The binder covers a largely aromatic surface on a recombinase from the Terrabacteria group. This surface runs from the target's N-terminal helix, across a central stretch of phenylalanines and acidic residues, to a hydrophobic patch at its C-terminus. All structures and binding effects described here are computed predictions, not measurements.

Target sequence: MDFDEYLRECNLIKDKNETYLKEFEDDLRDKGLTEKTIKRHLFNVDFYINEFLFRERPEEMPTGCHNLGRFWGGFYIEKCMWSTPGNIKTTAASIKKFYKSMLERNHISQEDYKELCDDIKDEMEFWQEDCAAYNDPSLPNPWDFF

Starting minibinder, 67 residues: SEKIEKEFDEVVLDVQRSLYENYGIPVDFGKHMRKFLKKKFLKLKKKGYSNDEIFELFVFASRITFG

The binder's first helix lies against target Phe3, and the following loop passes over target Tyr6. Its second helix begins beside target Phe43 and Phe47, then joins the third helix in enclosing target Trp143 and Phe146. Each mutant is made from, and compared with, the working design, meaning the best design so far. Substitutions always refer to the binder.

## Mutant 1: positions 16, 29 and 32

The Gln16Tyr, Phe29Tyr and His32Ile mutant is expected to bind far more weakly than the starting design. Originally, Gln16 rests on target Phe3, Phe29 grazes target Glu51, and His32 lies against target Phe43 and Phe47. The mutant cannot be placed reliably on the target, so its contacts cannot explain the loss.

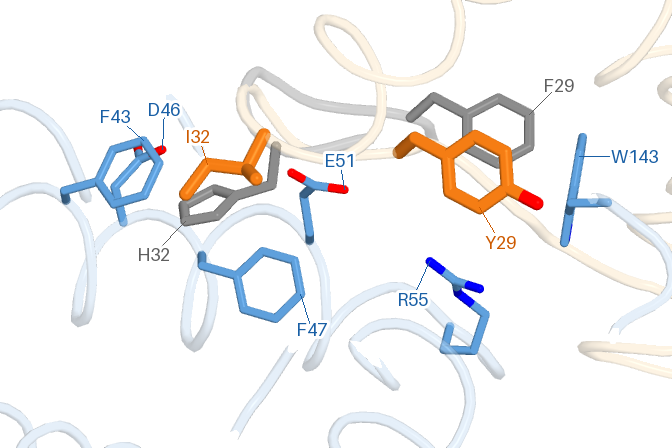
His32Ile and Phe29Tyr laid onto the earlier pose near target Phe43, Phe47 and Glu51, with old side chains gray, new ones orange and target residues blue. Dashes in these pictures mark polar contacts in a single prediction; the discussion ignores those that don't recur across predictions.

## Mutant 2: positions 32 and 36

With His32Phe and Phe36Trp, affinity is estimated to be close to that of the working design, and neither substitution is kept. In the second helix, Phe32 still touches target Phe43 but trades target Phe47 for Trp82, while Trp36 meets target Trp143 as the phenylalanine did. The backbone of binder Gly67 gains a hydrogen bond to target Lys79. The larger rings seem to exchange one adequate packing arrangement for another.

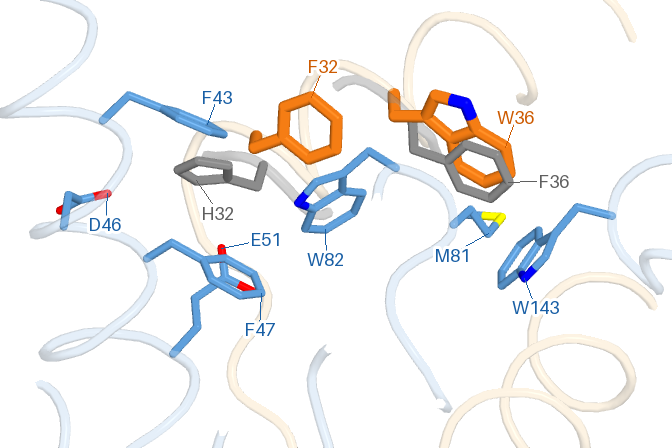
His32Phe and Phe36Trp with target Phe43, Phe47, Trp82 and Trp143.

## Mutant 3: position 26

Were the binder to take on Pro26Ala, the predicted result would be essentially no change in binding. Alanine preserves the loop's contacts with target Tyr6 and Glu56, and a backbone hydrogen bond replaces the packing against target Arg55. The proline ring appears dispensable, although the working design retains it.

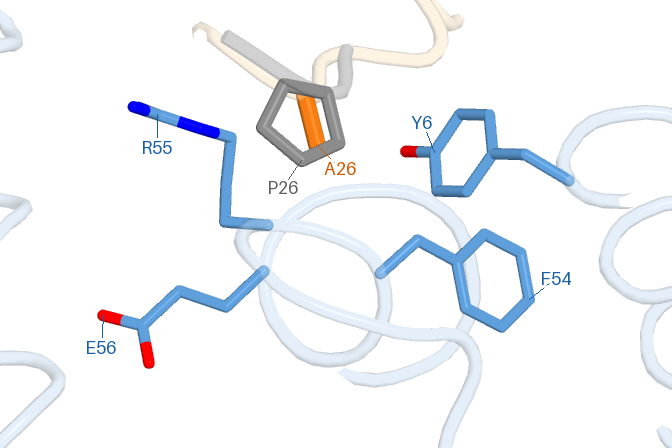
Pro26Ala with target Tyr6, Arg55 and Glu56.

## Mutant 4: position 61

Ala61Ile does essentially nothing to modelled binding and is not adopted. From the third helix, either side chain touches target Pro142, Trp143 and Phe146, so the added bulk finds no new partner. Binder Lys40 also loses its hydrogen bond to the backbone of target Phe146.

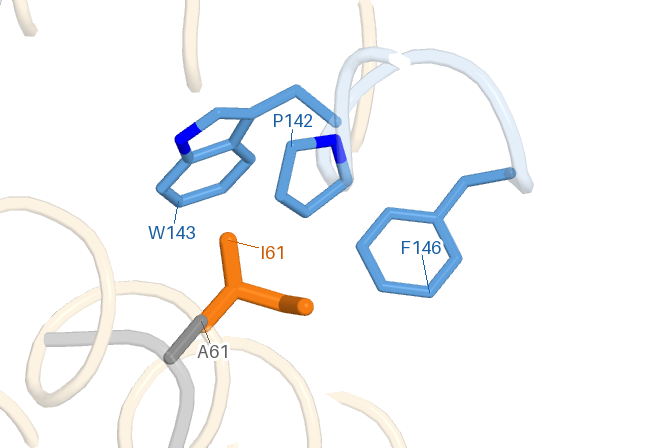
Ala61Ile with target Pro142, Trp143 and Phe146.

## Mutant 5: positions 26, 40 and 66

Together, Pro26Gln, Lys40Trp and Phe66Tyr greatly weaken predicted binding. In the working design, Pro26 and Phe66 both touch target Arg55, and Lys40 hydrogen-bonds to the backbone of target Trp143 and Phe146. Tryptophan would be unlikely to reproduce those bonds, but no dependable complex emerges and the cause remains open.

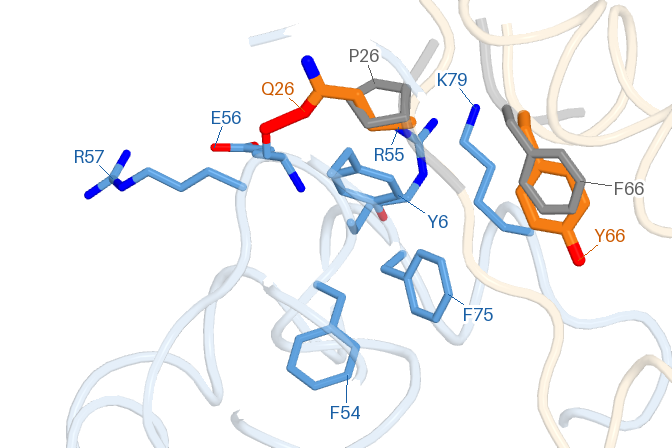
Pro26Gln and Phe66Tyr with target Tyr6, Arg55, Glu56 and Lys79.

## Mutant 6: positions 28 and 62

The Asp28His and Ser62Ala mutant is expected to bind more strongly than the working design. In the loop, Asp28 makes a salt bridge with target Lys14 and contacts target Tyr6, Leu7 and Cys10. Histidine keeps only Cys10 of these, but reaches target Phe54 and hydrogen-bonds to the backbone of target Asn50. In the third helix, Ala62 settles against target Trp143, which serine only brushes. The backbone of binder Met33 also gains a bond to target Glu51.

Both substitutions put a less polar group beside an aromatic ring, so either could be responsible. Both are carried forward.

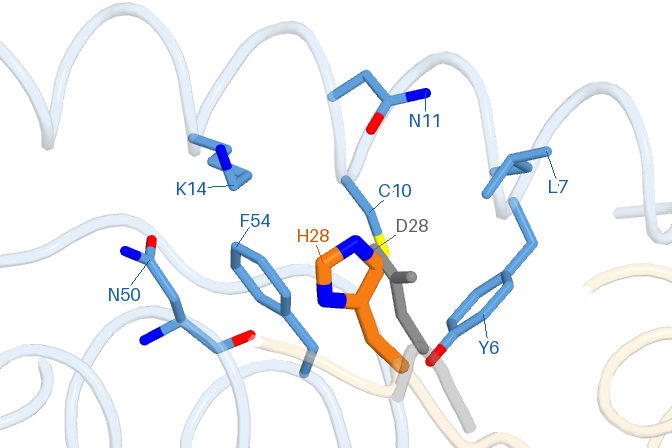
Asp28His with target Cys10, Lys14, Asn50 and Phe54.

## Mutant 7: position 32

The affinity of the His32Arg mutant is estimated to be higher than that of the working design, which it replaces. Arginine preserves the packing against target Phe43 and Phe47 and the backbone bond to target Glu51, while adding contact with target Trp82 and a hydrogen bond to target Asn44. Its length probably lets it lie along the rings and still deliver a polar tip to the asparagine.

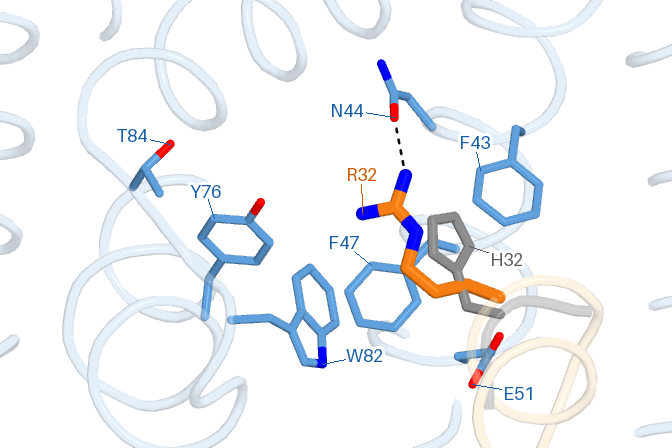
His32Arg with target Phe43, Asn44, Phe47 and Trp82.

## Mutant 8: position 31

Introducing Lys31Glu would result in a large predicted loss of binding. Lys31, at the start of the second helix, rests against target Asp46, and its backbone bonds to target Asp46 and Glu51. Glutamate stays against Asp46 but loses the Glu51 bond. Repulsion from these acidic neighbours is the likely cause, and a new contact between binder Met33 and target Trp143 does not compensate.

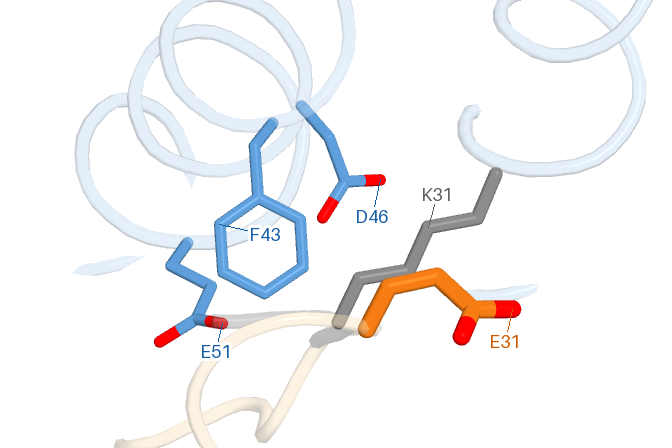
Lys31Glu with target Phe43, Asp46 and Glu51.

## Mutant 9: position 32

The computed effect of Arg32Gln is to reduce binding. Glutamine still touches target Phe47 and forms a hydrogen bond to target Trp82, but gives up arginine's interactions with target Phe43, Asn44 and Glu51. A shorter, neutral side chain apparently satisfies only part of this site.

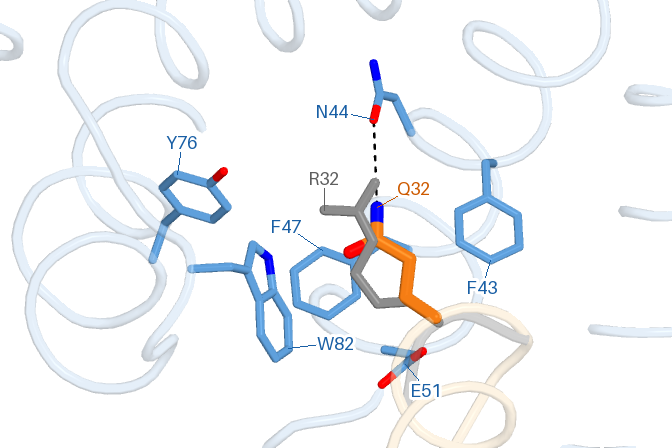
Arg32Gln with target Phe43, Asn44, Phe47 and Trp82.

## Mutant 10: positions 57, 61 and 65

Leu57Trp, Ala61Tyr and Thr65Gln jointly weaken predicted binding. Trp57 touches target Phe146 as leucine did, Tyr61 loses alanine's contact with target Pro142, and Gln65 exchanges a hydrogen bond to target Trp143 for one to the backbone of target Lys79. Binder Lys40 and Phe60 also disengage from target Phe146 and Phe145, respectively. The combined bulk on the third helix may crowd the target's C-terminus.

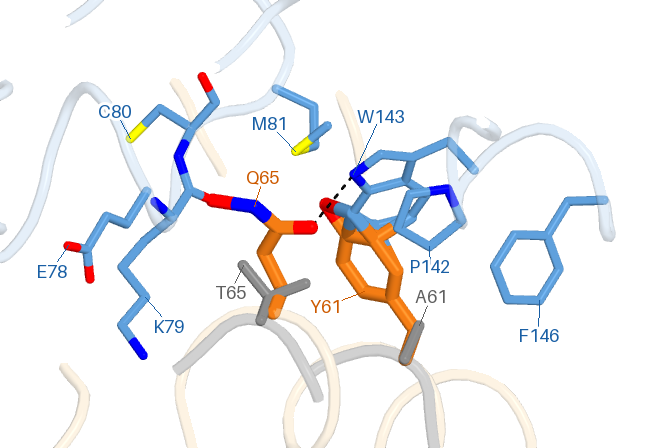
Thr65Gln and Ala61Tyr with target Lys79, Pro142, Trp143 and Phe146.

## Mutant 11: positions 27, 28 and 31

The Val27Leu, His28Arg and Lys31Met mutant is expected to bind more weakly than the working design. Leu27 adds contact with target Arg55. Arg28 hydrogen-bonds to target Asn11 in place of Asn50, but brings a positive charge close to target Lys14. Met31 gains target Phe43 and loses the backbone bond to target Glu51. Less favorable electrostatics at position 28, position 31 or both may outweigh the added packing.

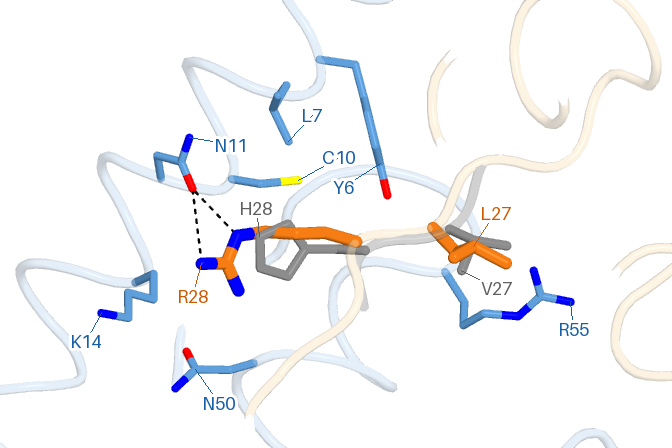
His28Arg and Val27Leu with target Tyr6, Asn11, Lys14 and Arg55.

## Mutant 12: positions 20, 35 and 61

With Tyr20Gln, Lys35Leu and Ala61Thr, affinity is estimated to be far lower than that of the working design. In the first helix, Gln20 retains tyrosine's bond to the backbone of target Met1 and its contact with target Phe3, but no longer covers target Asp2 or Tyr6. Leu35 largely withdraws from target Phe43, whereas Thr61 keeps alanine's partners. Losing the tyrosine ring is a plausible cause, though it is not isolated and contacts also shift elsewhere.

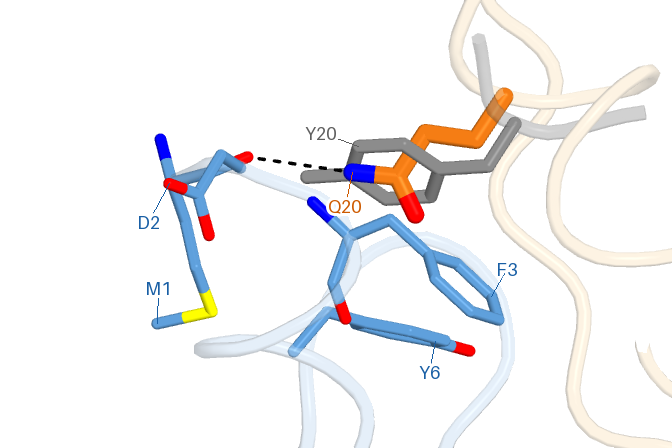
Tyr20Gln with target Met1, Asp2, Phe3 and Tyr6.

## Mutant 13: positions 20 and 31

Were the binder to carry Tyr20Ile and Lys31Met, predicted binding would fall sharply. Ile20 touches target Phe3 and Tyr6 but loses target Asp2 and the hydrogen bond to target Met1. Met31 again lacks the backbone bond to target Glu51. Glutamine and isoleucine thus each reproduce only part of tyrosine's role, although the missing lysine may also contribute here.

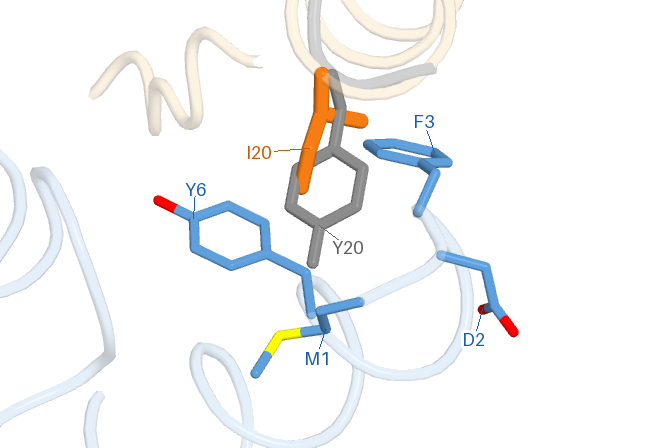
Tyr20Ile with target Met1, Asp2, Phe3 and Tyr6.

## Mutant 14: positions 40 and 62

The modelled effect of Lys40Met with Ala62Thr is to reduce binding. Methionine remains against target Phe146 but leaves target Trp143 and, lacking an ammonium group, forfeits the hydrogen bonds to the backbone of both. Thr62 touches target Trp143 as alanine did. The contacts point toward the lysine, without excluding a cost from threonine.

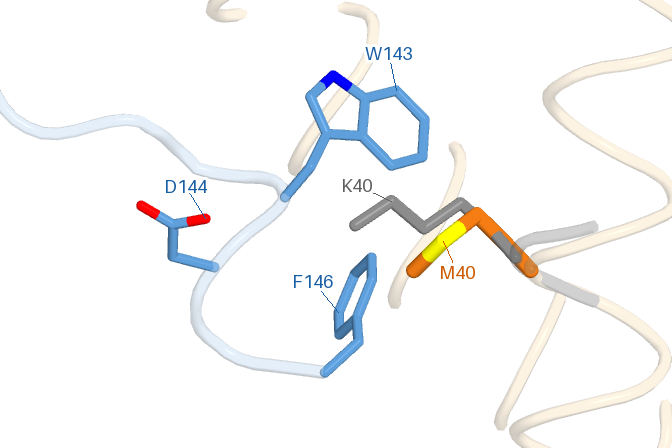
Lys40Met with target Trp143, Asp144 and Phe146.

## Mutant 15: positions 30 and 65

Gly30Thr and Thr65Ile together severely weaken predicted binding. In the working design, the Gly30 backbone bonds to target Glu51 and Thr65 bonds to target Trp143. A branched residue might distort the loop at the glycine, and isoleucine has no hydroxyl to offer. Both ideas remain conjecture because the mutant's placement is uncertain.

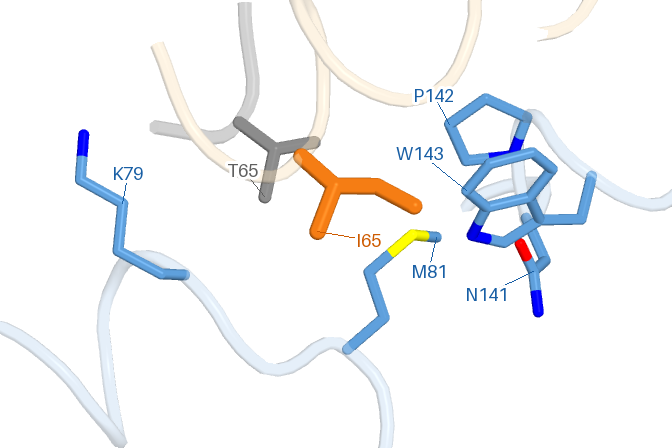
Thr65Ile with target Lys79, Pro142 and Trp143.

## Mutant 16: positions 32 and 40

The Arg32Ser and Lys40Met mutant is expected to bind far more weakly than the working design. Ser32 retains only target Phe47, and Met40 only target Phe146. Packing and hydrogen bonds disappear from both the central and C-terminal patches, which probably explains the size of the loss.

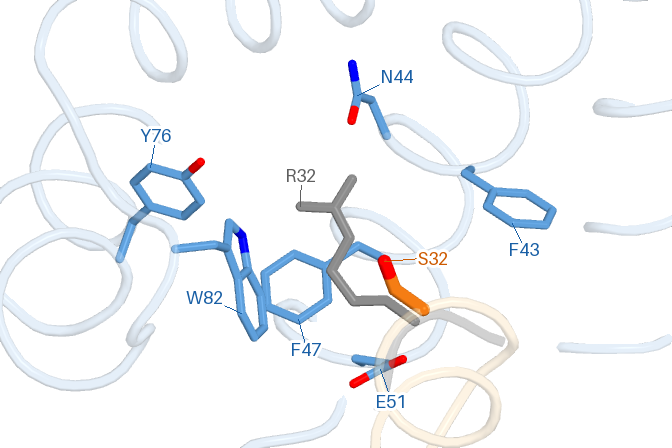
Arg32Ser with target Phe43, Asn44, Phe47 and Trp82.

## Mutant 17: position 32

For Arg32Ile, affinity is estimated to be far below that of the working design. Like arginine, isoleucine touches target Phe43, Phe47 and Trp82, yet the hydrogen bond to target Asn44 and the backbone bond to target Glu51 are gone. Hydrophobic contact alone seems unable to replace arginine, which stays in place.

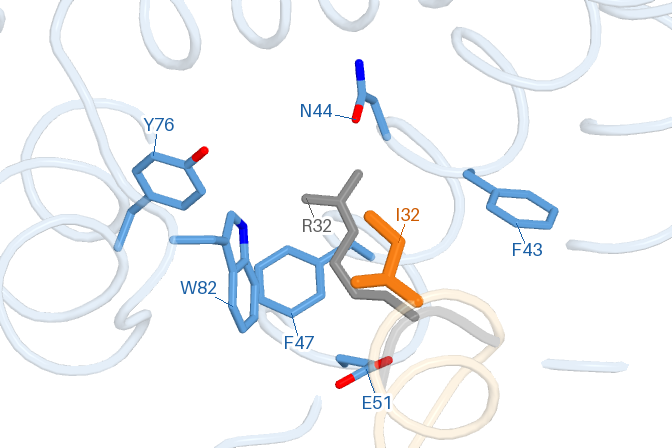
Arg32Ile with target Phe43, Asn44, Phe47, Glu51 and Trp82.

## Mutant 18: positions 16, 26 and 28

Taking on Gln16Met, Pro26Ala and His28Phe would bring a predicted improvement in binding, and all three are carried forward. Met16 offers target Phe3 a less polar partner than glutamine, and Ala26 adds a backbone-to-backbone bond with target Glu56. Phe28 gives up the bond to target Asn50 but extends its packing from target Cys10 and Phe54 to Leu7 and Lys14, while its backbone bonds to target Tyr6. Elsewhere, binder Thr65 gains a backbone bond to target Lys79, and binder Phe66 leaves target Phe75. Since Pro26Ala alone is neutral in the starting design, positions 16 and 28 are the likelier contributors.

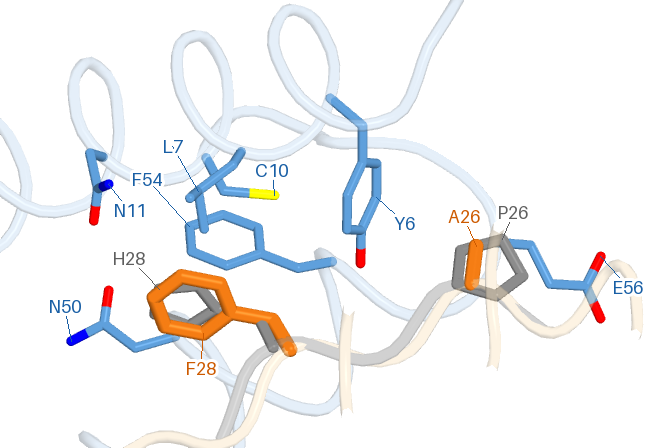
His28Phe and Pro26Ala with target Tyr6, Leu7, Cys10, Phe54 and Glu56.

## The final design

Mutant 18 is the best design overall and is predicted to bind far better than the start, from which it differs by Gln16Met, Pro26Ala, Asp28Phe, His32Arg and Ser62Ala.

Final sequence: SEKIEKEFDEVVLDVMRSLYENYGIAVFFGKRMRKFLKKKFLKLKKKGYSNDEIFELFVFAARITFG

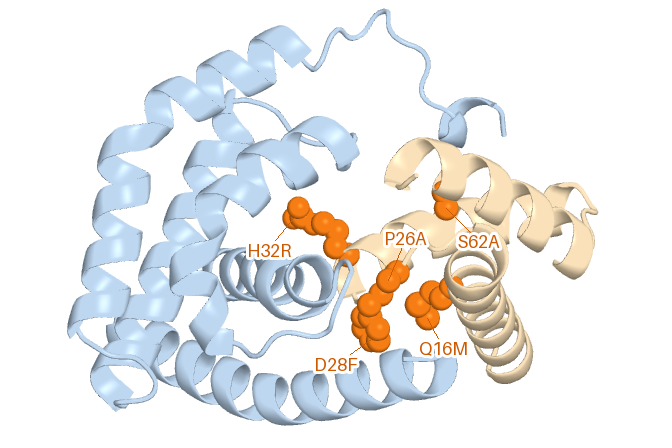
The final complex, with the target pale blue, the binder pale orange and side chains that differ from the start as orange spheres.

## What the target wants from a binder

The clearest preferences, supported by single substitutions, lie at the start of the binder's second helix. The predictions favor arginine at position 32, where it combines packing against aromatic rings with a hydrogen bond to target Asn44. They also favor lysine over glutamate at position 31, beside target Asp46 and Glu51.

Evidence from combined substitutions is more tentative. Toward the target's N-terminal helix, it favors tyrosine at binder position 20, an uncharged ring at 28 and perhaps methionine at 16, while 26 accepts proline or alanine. Around target Trp143 and Phe146, it favors lysine at binder position 40, alanine at 62 and threonine at 65. Alanine suffices at 61, where isoleucine adds nothing.

The predictions argue against an acid at binder position 31, a short or purely aliphatic side chain at 32, and enlarging several third-helix residues at once. Although this surface is rich in aromatic rings, they generally favor keeping the side chains that both pack and hydrogen-bond, as binder Tyr20, Arg32 and Lys40 do.